Biochemist: The target is a cupin type-2 domain-containing protein from Eggerthellaceae.

Target sequence: MPVYKNRETQRVEKVNGGEGFMIRDRLLSEEKIAEVGGKCTYISQITVEPASSLGIHKHEGECELYFVTSGKALYTENDVEYEVVPGDAMLCESGSTHGIKNASDTEPLTFVAVIMQDPE

Starting minibinder: FGERTLTREELARLARYFEAELRRAGASEHTIRGYLRIAARMRREGQPGRSILKVVEILIEKARRAYRRQ

The two are predicted to dock like this:
């Protein structure tokens, strides 16, 4: 069936040394994305709980796109902080660091995360 | 491999096998490094060893198909 409903989620604490919890919703299973993903090696919808964050981390040999779908956040890339809202997209290119913090103590932050391998 | 994730040593052994099979299939060093990052990420996330092995097998077969036609 080509519509992926009722996906299992994972609740993970202190991702990348951040605070609190995120919920990972893999839009494609690891096996499916290995089969069909090409340069895309990861695609998930992420929920960062209130007062929670994903810690600063570096990408090498790959880049990561975030696309914010609800809530609001403080996005940090290479030590520069940006306020981001639904509809904003952020690309952390290979060699850069980034992290994202839910700017709300009461509402969840959601975004789609996509990892793409660097070109040959 | 079972329900627990791989130890560092188990991942290292799997990575050597994965790398060797990808080279044998004709994959570039760039492709090999990218595929190795997938397995490392899965372990970092605590994913079961059986899941990591299954993905490794899928990627090896994918490489074999891709380079067999060259």

Structural biologist: All structures here are computed rather than measured, so every effect on binding is a prediction.

Biochemist: Does S28D + E45D in the binder enhance, reduce or preserve affinity?

Structural biologist: It reduces predicted affinity. The loop residue S28 hydrogen-bonds to target E120, whereas D28 makes no steady contact, perhaps because the two acids repel. In helix 2, D45 keeps the salt bridge to target R26 and adds one to R24, yet the starting design remains the current lead.

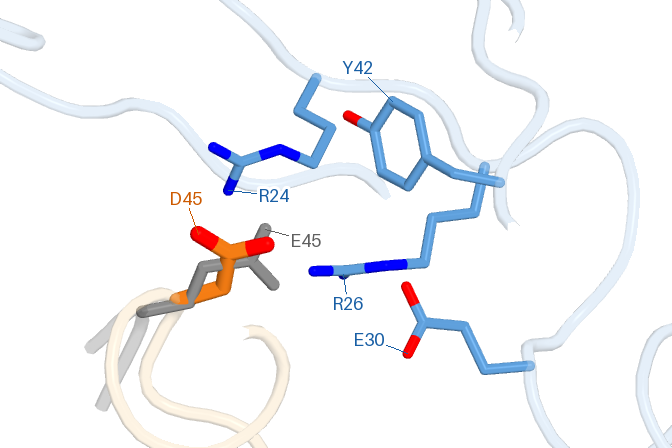
E45D beside target R24, R26, E30 and Y42, with the old side chain gray, the new orange and target residues blue. Each close-up shows one of several predicted models, with close polar atoms joined by dashes; the text goes by what most predictions agree on, which may be fewer bonds.

Biochemist: Does S28T + I38V + R41L loosen the binder's hold?

Structural biologist: Yes, the predicted hold is far weaker, with no reliable binding arrangement. In helix 2, I38 rests against target T41, while R41 pairs with target E30 and hydrogen-bonds to the backbone of T41. Leucine can form neither polar bond, though any of the three substitutions could contribute.

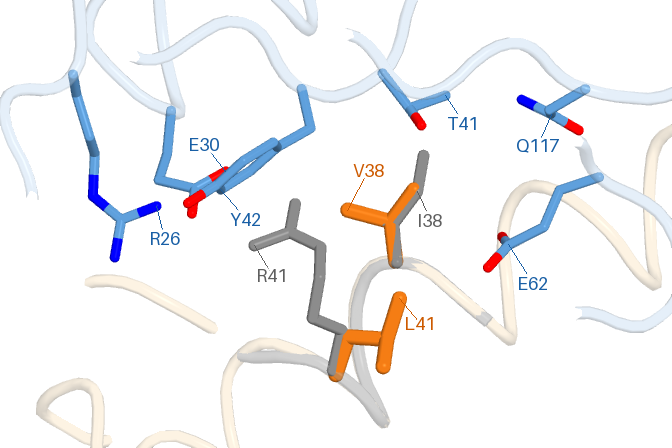
R41L and I38V overlaid on the earlier pose, near target E30, T41 and Y42.

Biochemist: Would Y35R bind better or worse than the current lead?

Structural biologist: Worse; predicted binding drops. Neither side chain at this helix 2 position touches the target steadily. Small gains and losses elsewhere offer no clear explanation.

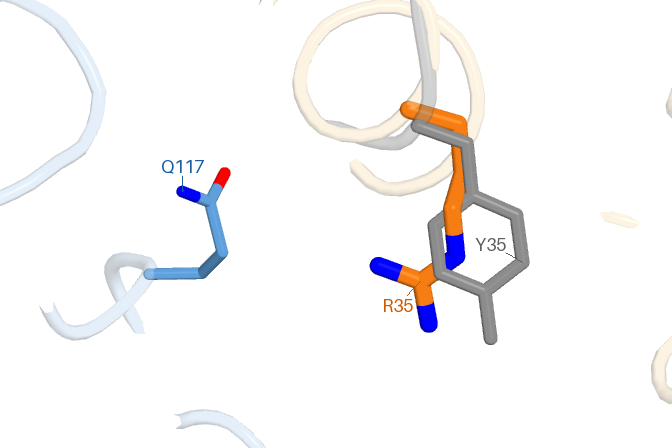
Y35R near target Q117.

Biochemist: What's the verdict on K54F?

Structural biologist: Very unfavorable: predicted binding is much weaker, and the complex is uncertain. K54 in helix 3 lies against target E31. A flexible, positive side chain probably suits that acid better than a rigid, uncharged ring.

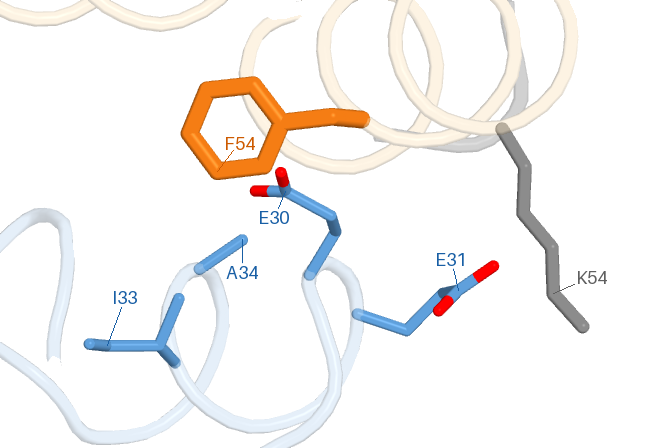
K54F overlaid on the earlier pose, near target E30, E31, I33 and A34.

Biochemist: Is L11F bad news for binding?

Structural biologist: No, predicted binding rises, making this the current lead. Position 11 in helix 1 has no steady target contact either way. Binder R37 trades its salt bridge with target E62 for packing and gains a hydrogen bond to the backbone of E60. The benefit may be indirect, through the binder's own fold.

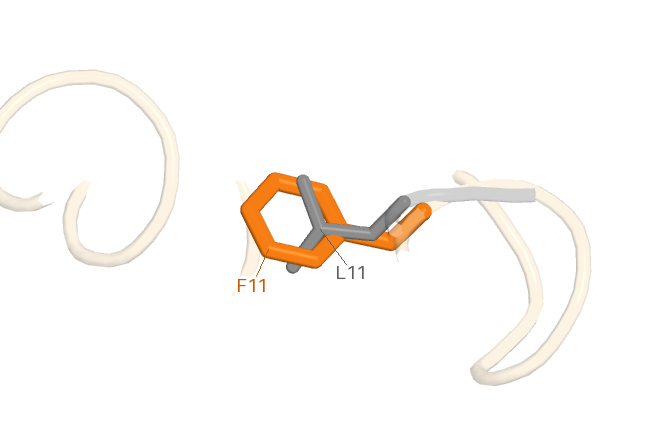
L11F, with no target residue close enough to draw.

Biochemist: True or false: I38G + R41K + K54R binds less well than the current lead.

Structural biologist: True, far less well in the prediction, which finds no dependable pose. Both basic positions keep their charge, but lysine has less reach and fewer hydrogen-bond donors than R41. Glycine removes the side chain that meets target T41 and may also destabilize helix 2.

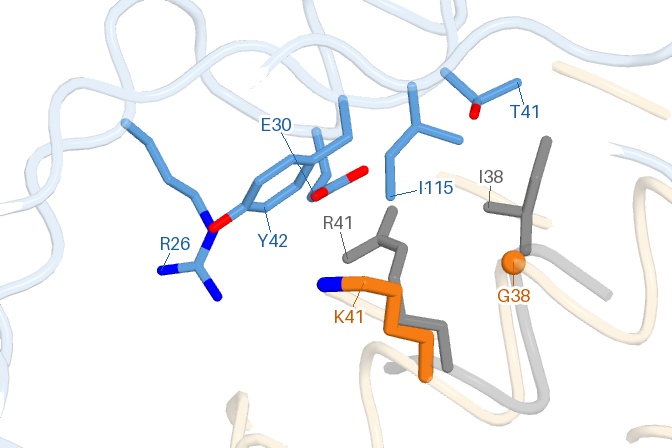
R41K and I38G near target E30, T41 and Y42.

Biochemist: How would you classify S28R + R41F + R65F?

Structural biologist: As strongly reducing predicted affinity, with the binder's placement unresolved. Phenylalanine cannot reproduce the salt bridge from R41 to target E30, a plausible cause. However, the serine that bonds to target E120 goes too. R65 in helix 3 has no steady contact to lose.

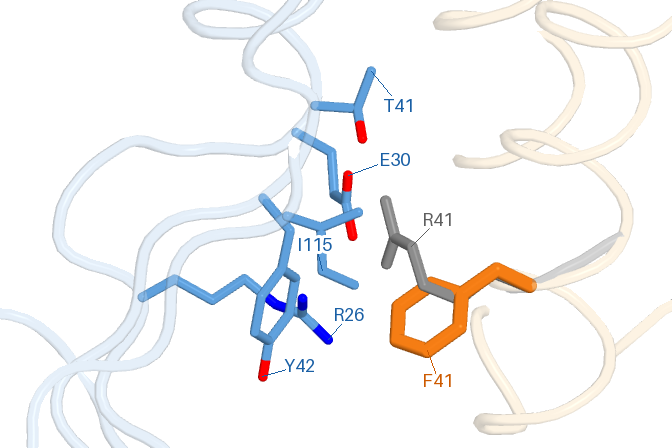
R41F overlaid on the earlier pose, near target E30, T41 and Y42.

Biochemist: Does H30M + R41K + R65E weaken the grip?

Structural biologist: Yes, the modelled grip is much weaker, and no convincing complex emerges. H30 in helix 2 lies along target D118, P119 and E120, hydrogen-bonding to the backbone of D118. Methionine's side chain cannot donate that bond. R41 is also replaced, and E65 adds acid to a binder facing an acidic surface.

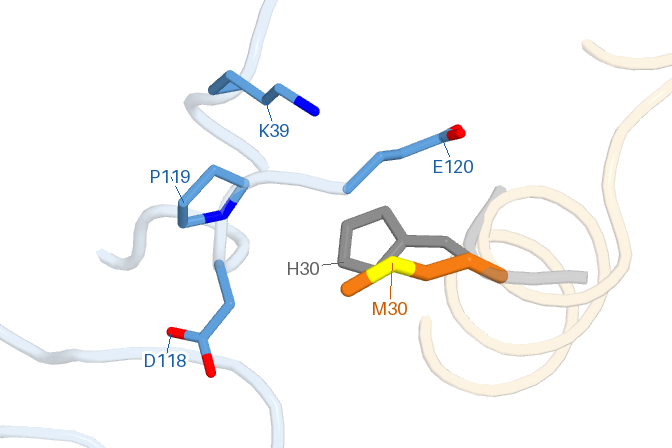
H30M near target K39, D118, P119 and E120.

Biochemist: If I order H30T, should I expect better or worse binding?

Structural biologist: Much worse, by prediction. Threonine still touches target E120 but loses D118 and P119, including the backbone hydrogen bond. As the only substitution, it suggests that histidine's reach and polar ring matter against the end of the target chain.

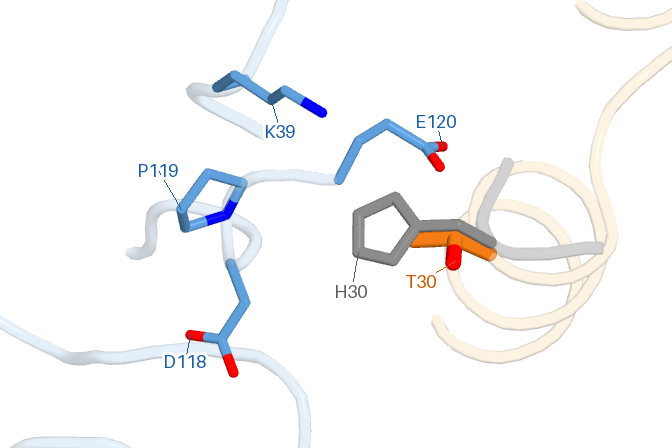
H30T near target K39, D118, P119 and E120.

Biochemist: What's the call on Q47L + L53I + L59Y?

Structural biologist: Favorable: predicted binding strengthens, and this becomes the current lead. In the loop before helix 3, L47 gives up glutamine's hydrogen bond to target E30 but nestles against both R26 and E30, perhaps covering their nonpolar stems. Y59 touches target A34 as leucine does, and position 53 makes no steady contact. The credit cannot be divided among them.

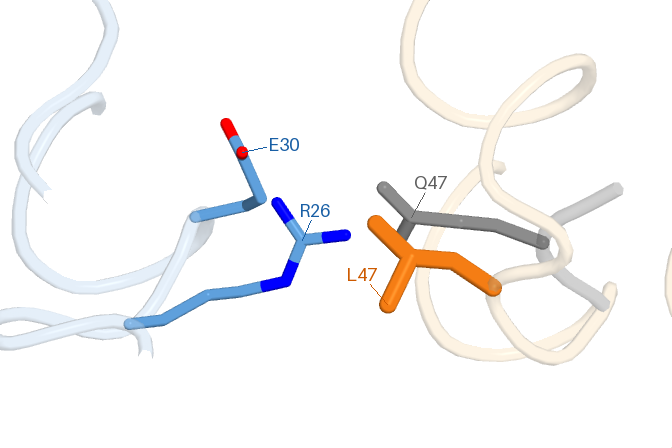
Q47L beside target R26 and E30.

Biochemist: Does R37Q + E45S + L47F spell trouble?

Structural biologist: Yes, predicted binding suffers badly, leaving no trustworthy pose. In the current lead, R37 pairs with target E62, and E45 with target R24 and R26. Neutral replacements cannot form those salt bridges, and phenylalanine may fit poorly where leucine sits.

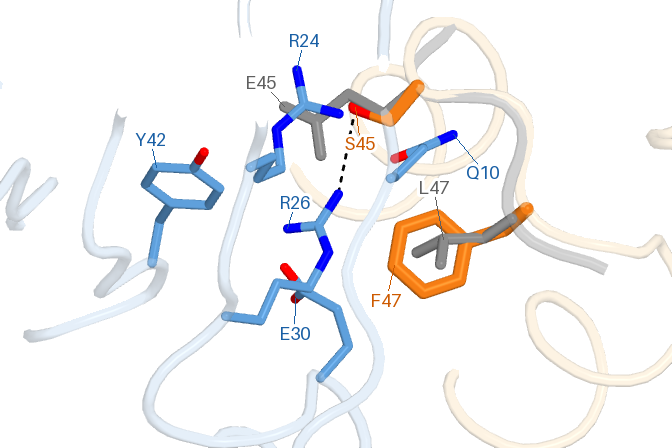
E45S and L47F near target R24, R26 and E30.

Biochemist: True or false: L47V + S51L falls short of the current lead.

Structural biologist: True, its predicted binding is far weaker. The shorter V47 loses target E30 and only grazes R26. L51 in helix 3 makes fuller contact with target E31 than serine does, but that apparently cannot compensate, and may itself be unhelpful beside an acid.

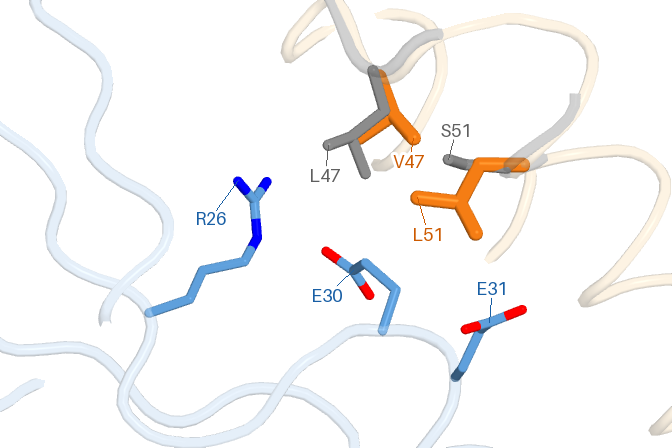
L47V and S51L near target R26, E30 and E31.

Biochemist: Is L47N + V55H enhancing, reducing or neutral for affinity?

Structural biologist: Sharply reducing, as modelled, with no credible docking. L47 and the helix 3 residue V55 both sit against target E30, with V55 also meeting E31. Asparagine offers less nonpolar surface, and histidine may be too bulky for valine's place.

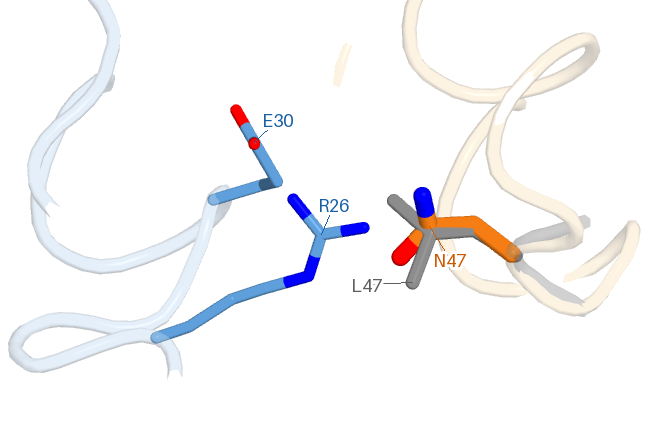
L47N overlaid on the earlier pose, near target R26 and E30.

Biochemist: Does G26R + Y35R reduce the hold?

Structural biologist: No, the predicted hold is firmer, and this is now the current lead. Binder R35 hydrogen-bonds to target Q117, and binder S51 gains a bond to target E31. The new loop arginine at 26 has no steady contact. Since Y35R alone lowers predicted binding in the starting design, the gain may come from G26R or depend on the substitutions already carried forward.

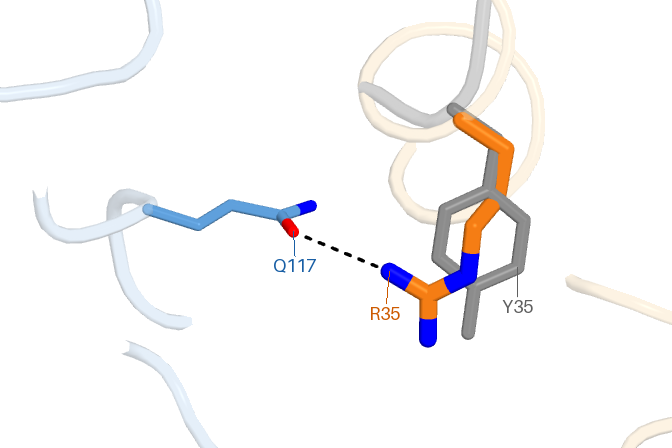
Y35R near target Q117.

Biochemist: Would S28H + V55R + K62N be a better or worse binder to order?

Structural biologist: Far worse in predicted binding, with no settled pose. S28 bonds to target E120, and K62 in helix 3 to the backbone of target E35, which the shorter asparagine may not reach. Arginine at 55 looks complementary to target E30 and E31, but might crowd a spot where valine fits.

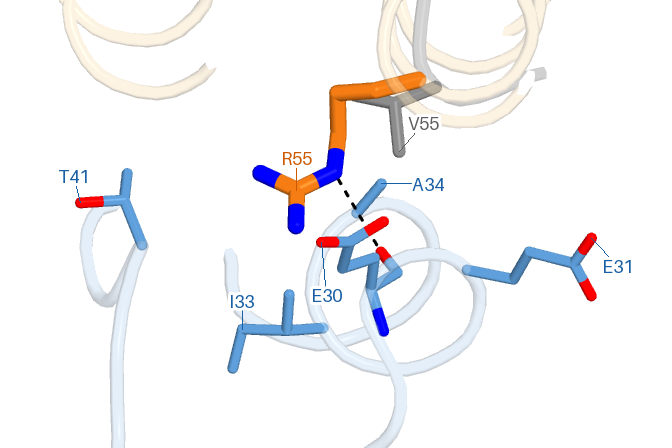
V55R near target E30, E31, A34 and T41.

Biochemist: And the verdict on L6P + R8E?

Structural biologist: Indifferent: no real change in predicted binding, so the current lead stays. These positions, just before and within helix 1, have no steady target contacts before or after, which probably explains the tolerance.

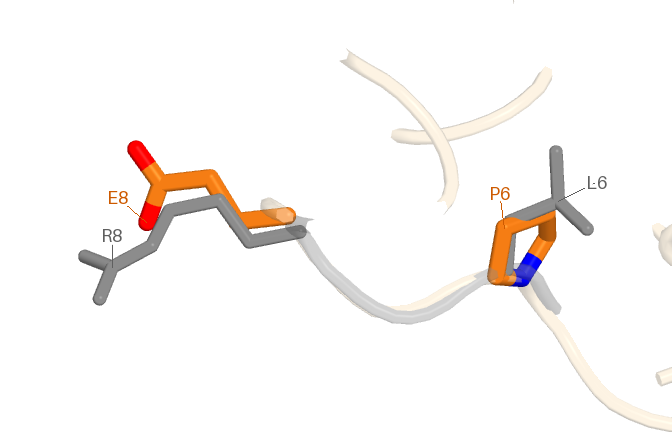
L6P and R8E, with no target residue close enough to draw.

Biochemist: Is L47I + I58S bad for binding?

Structural biologist: Yes, predicted binding suffers. I47 still contacts target R26 and E30. In helix 3, however, I58 spans target E31, A34 and E35, while serine only brushes the latter two. That lost packing is the likelier cause, and the bond from binder S51 to target E31 also disappears.

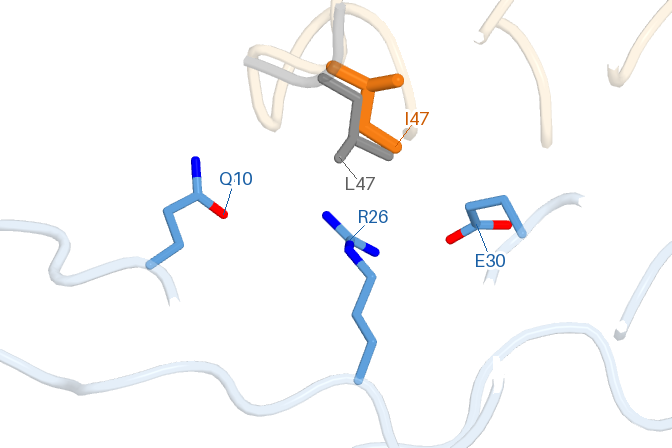
L47I near target Q10, R26 and E30.

Biochemist: True or false: with I38K + E45Y, the binder no longer matches the current lead.

Structural biologist: True, it is predicted to bind far less well. K38 forms a salt bridge with target E30, but binder R41 loses its own, suggesting competition. Y45 lies against target R24 and Y42, yet forfeits the salt bridges to R24 and R26. The new contacts seem a poor exchange.

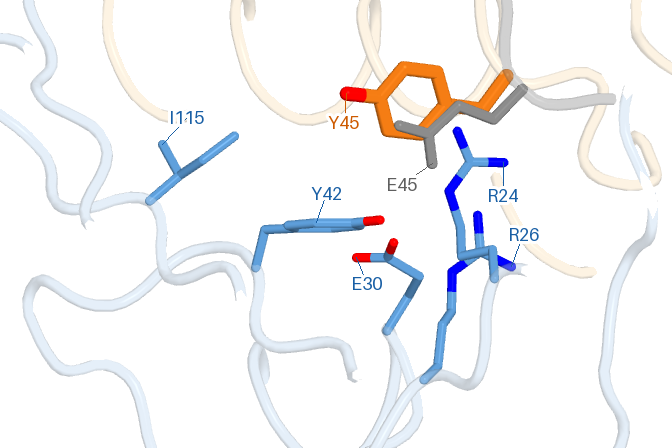
E45Y near target R24, R26, E30 and Y42.

Biochemist: Which design is best overall?

Structural biologist: The one carrying L11F + G26R + Y35R + Q47L + L53I + L59Y. It is predicted to bind far better than the start, with a confidently modelled interface.

Final sequence: FGERTLTREEFARLARYFEAELRRARASEHTIRGRLRIAARMRREGLPGRSIIKVVEIYIEKARRAYRRQ

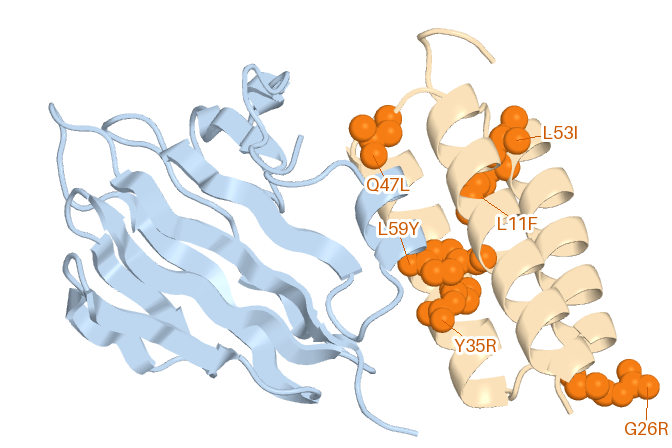
The final complex, with the target pale blue, the binder pale orange and side chains that differ from the start as orange spheres.

Biochemist: So what does this target want from a binder?

Structural biologist: The predictions favor charged and polar side chains matched to specific partners. Binder H30 meets target D118 through E120, and K54 meets target E31; single substitutions support both. Combined substitutions point, less directly, to S28 for target E120, R37 near target E60 through E62, R41 for target E30 and T41, and an acid at 45 for target R24 and R26.

They also favor fitted nonpolar packing: binder I38 against target T41, L47 across target R26 and E30, and V55 and I58 along the target helix running from E30 to E35. Phenylalanine at binder position 11 appears to help indirectly, while the value of arginine at 35 is uncertain and may depend on context.

Avoid removing those charges, shrinking residues 38, 47 or 58, or enlarging 55. Be especially wary of replacing binder R41, since every design that does so, even with lysine, lacks a reliable predicted complex.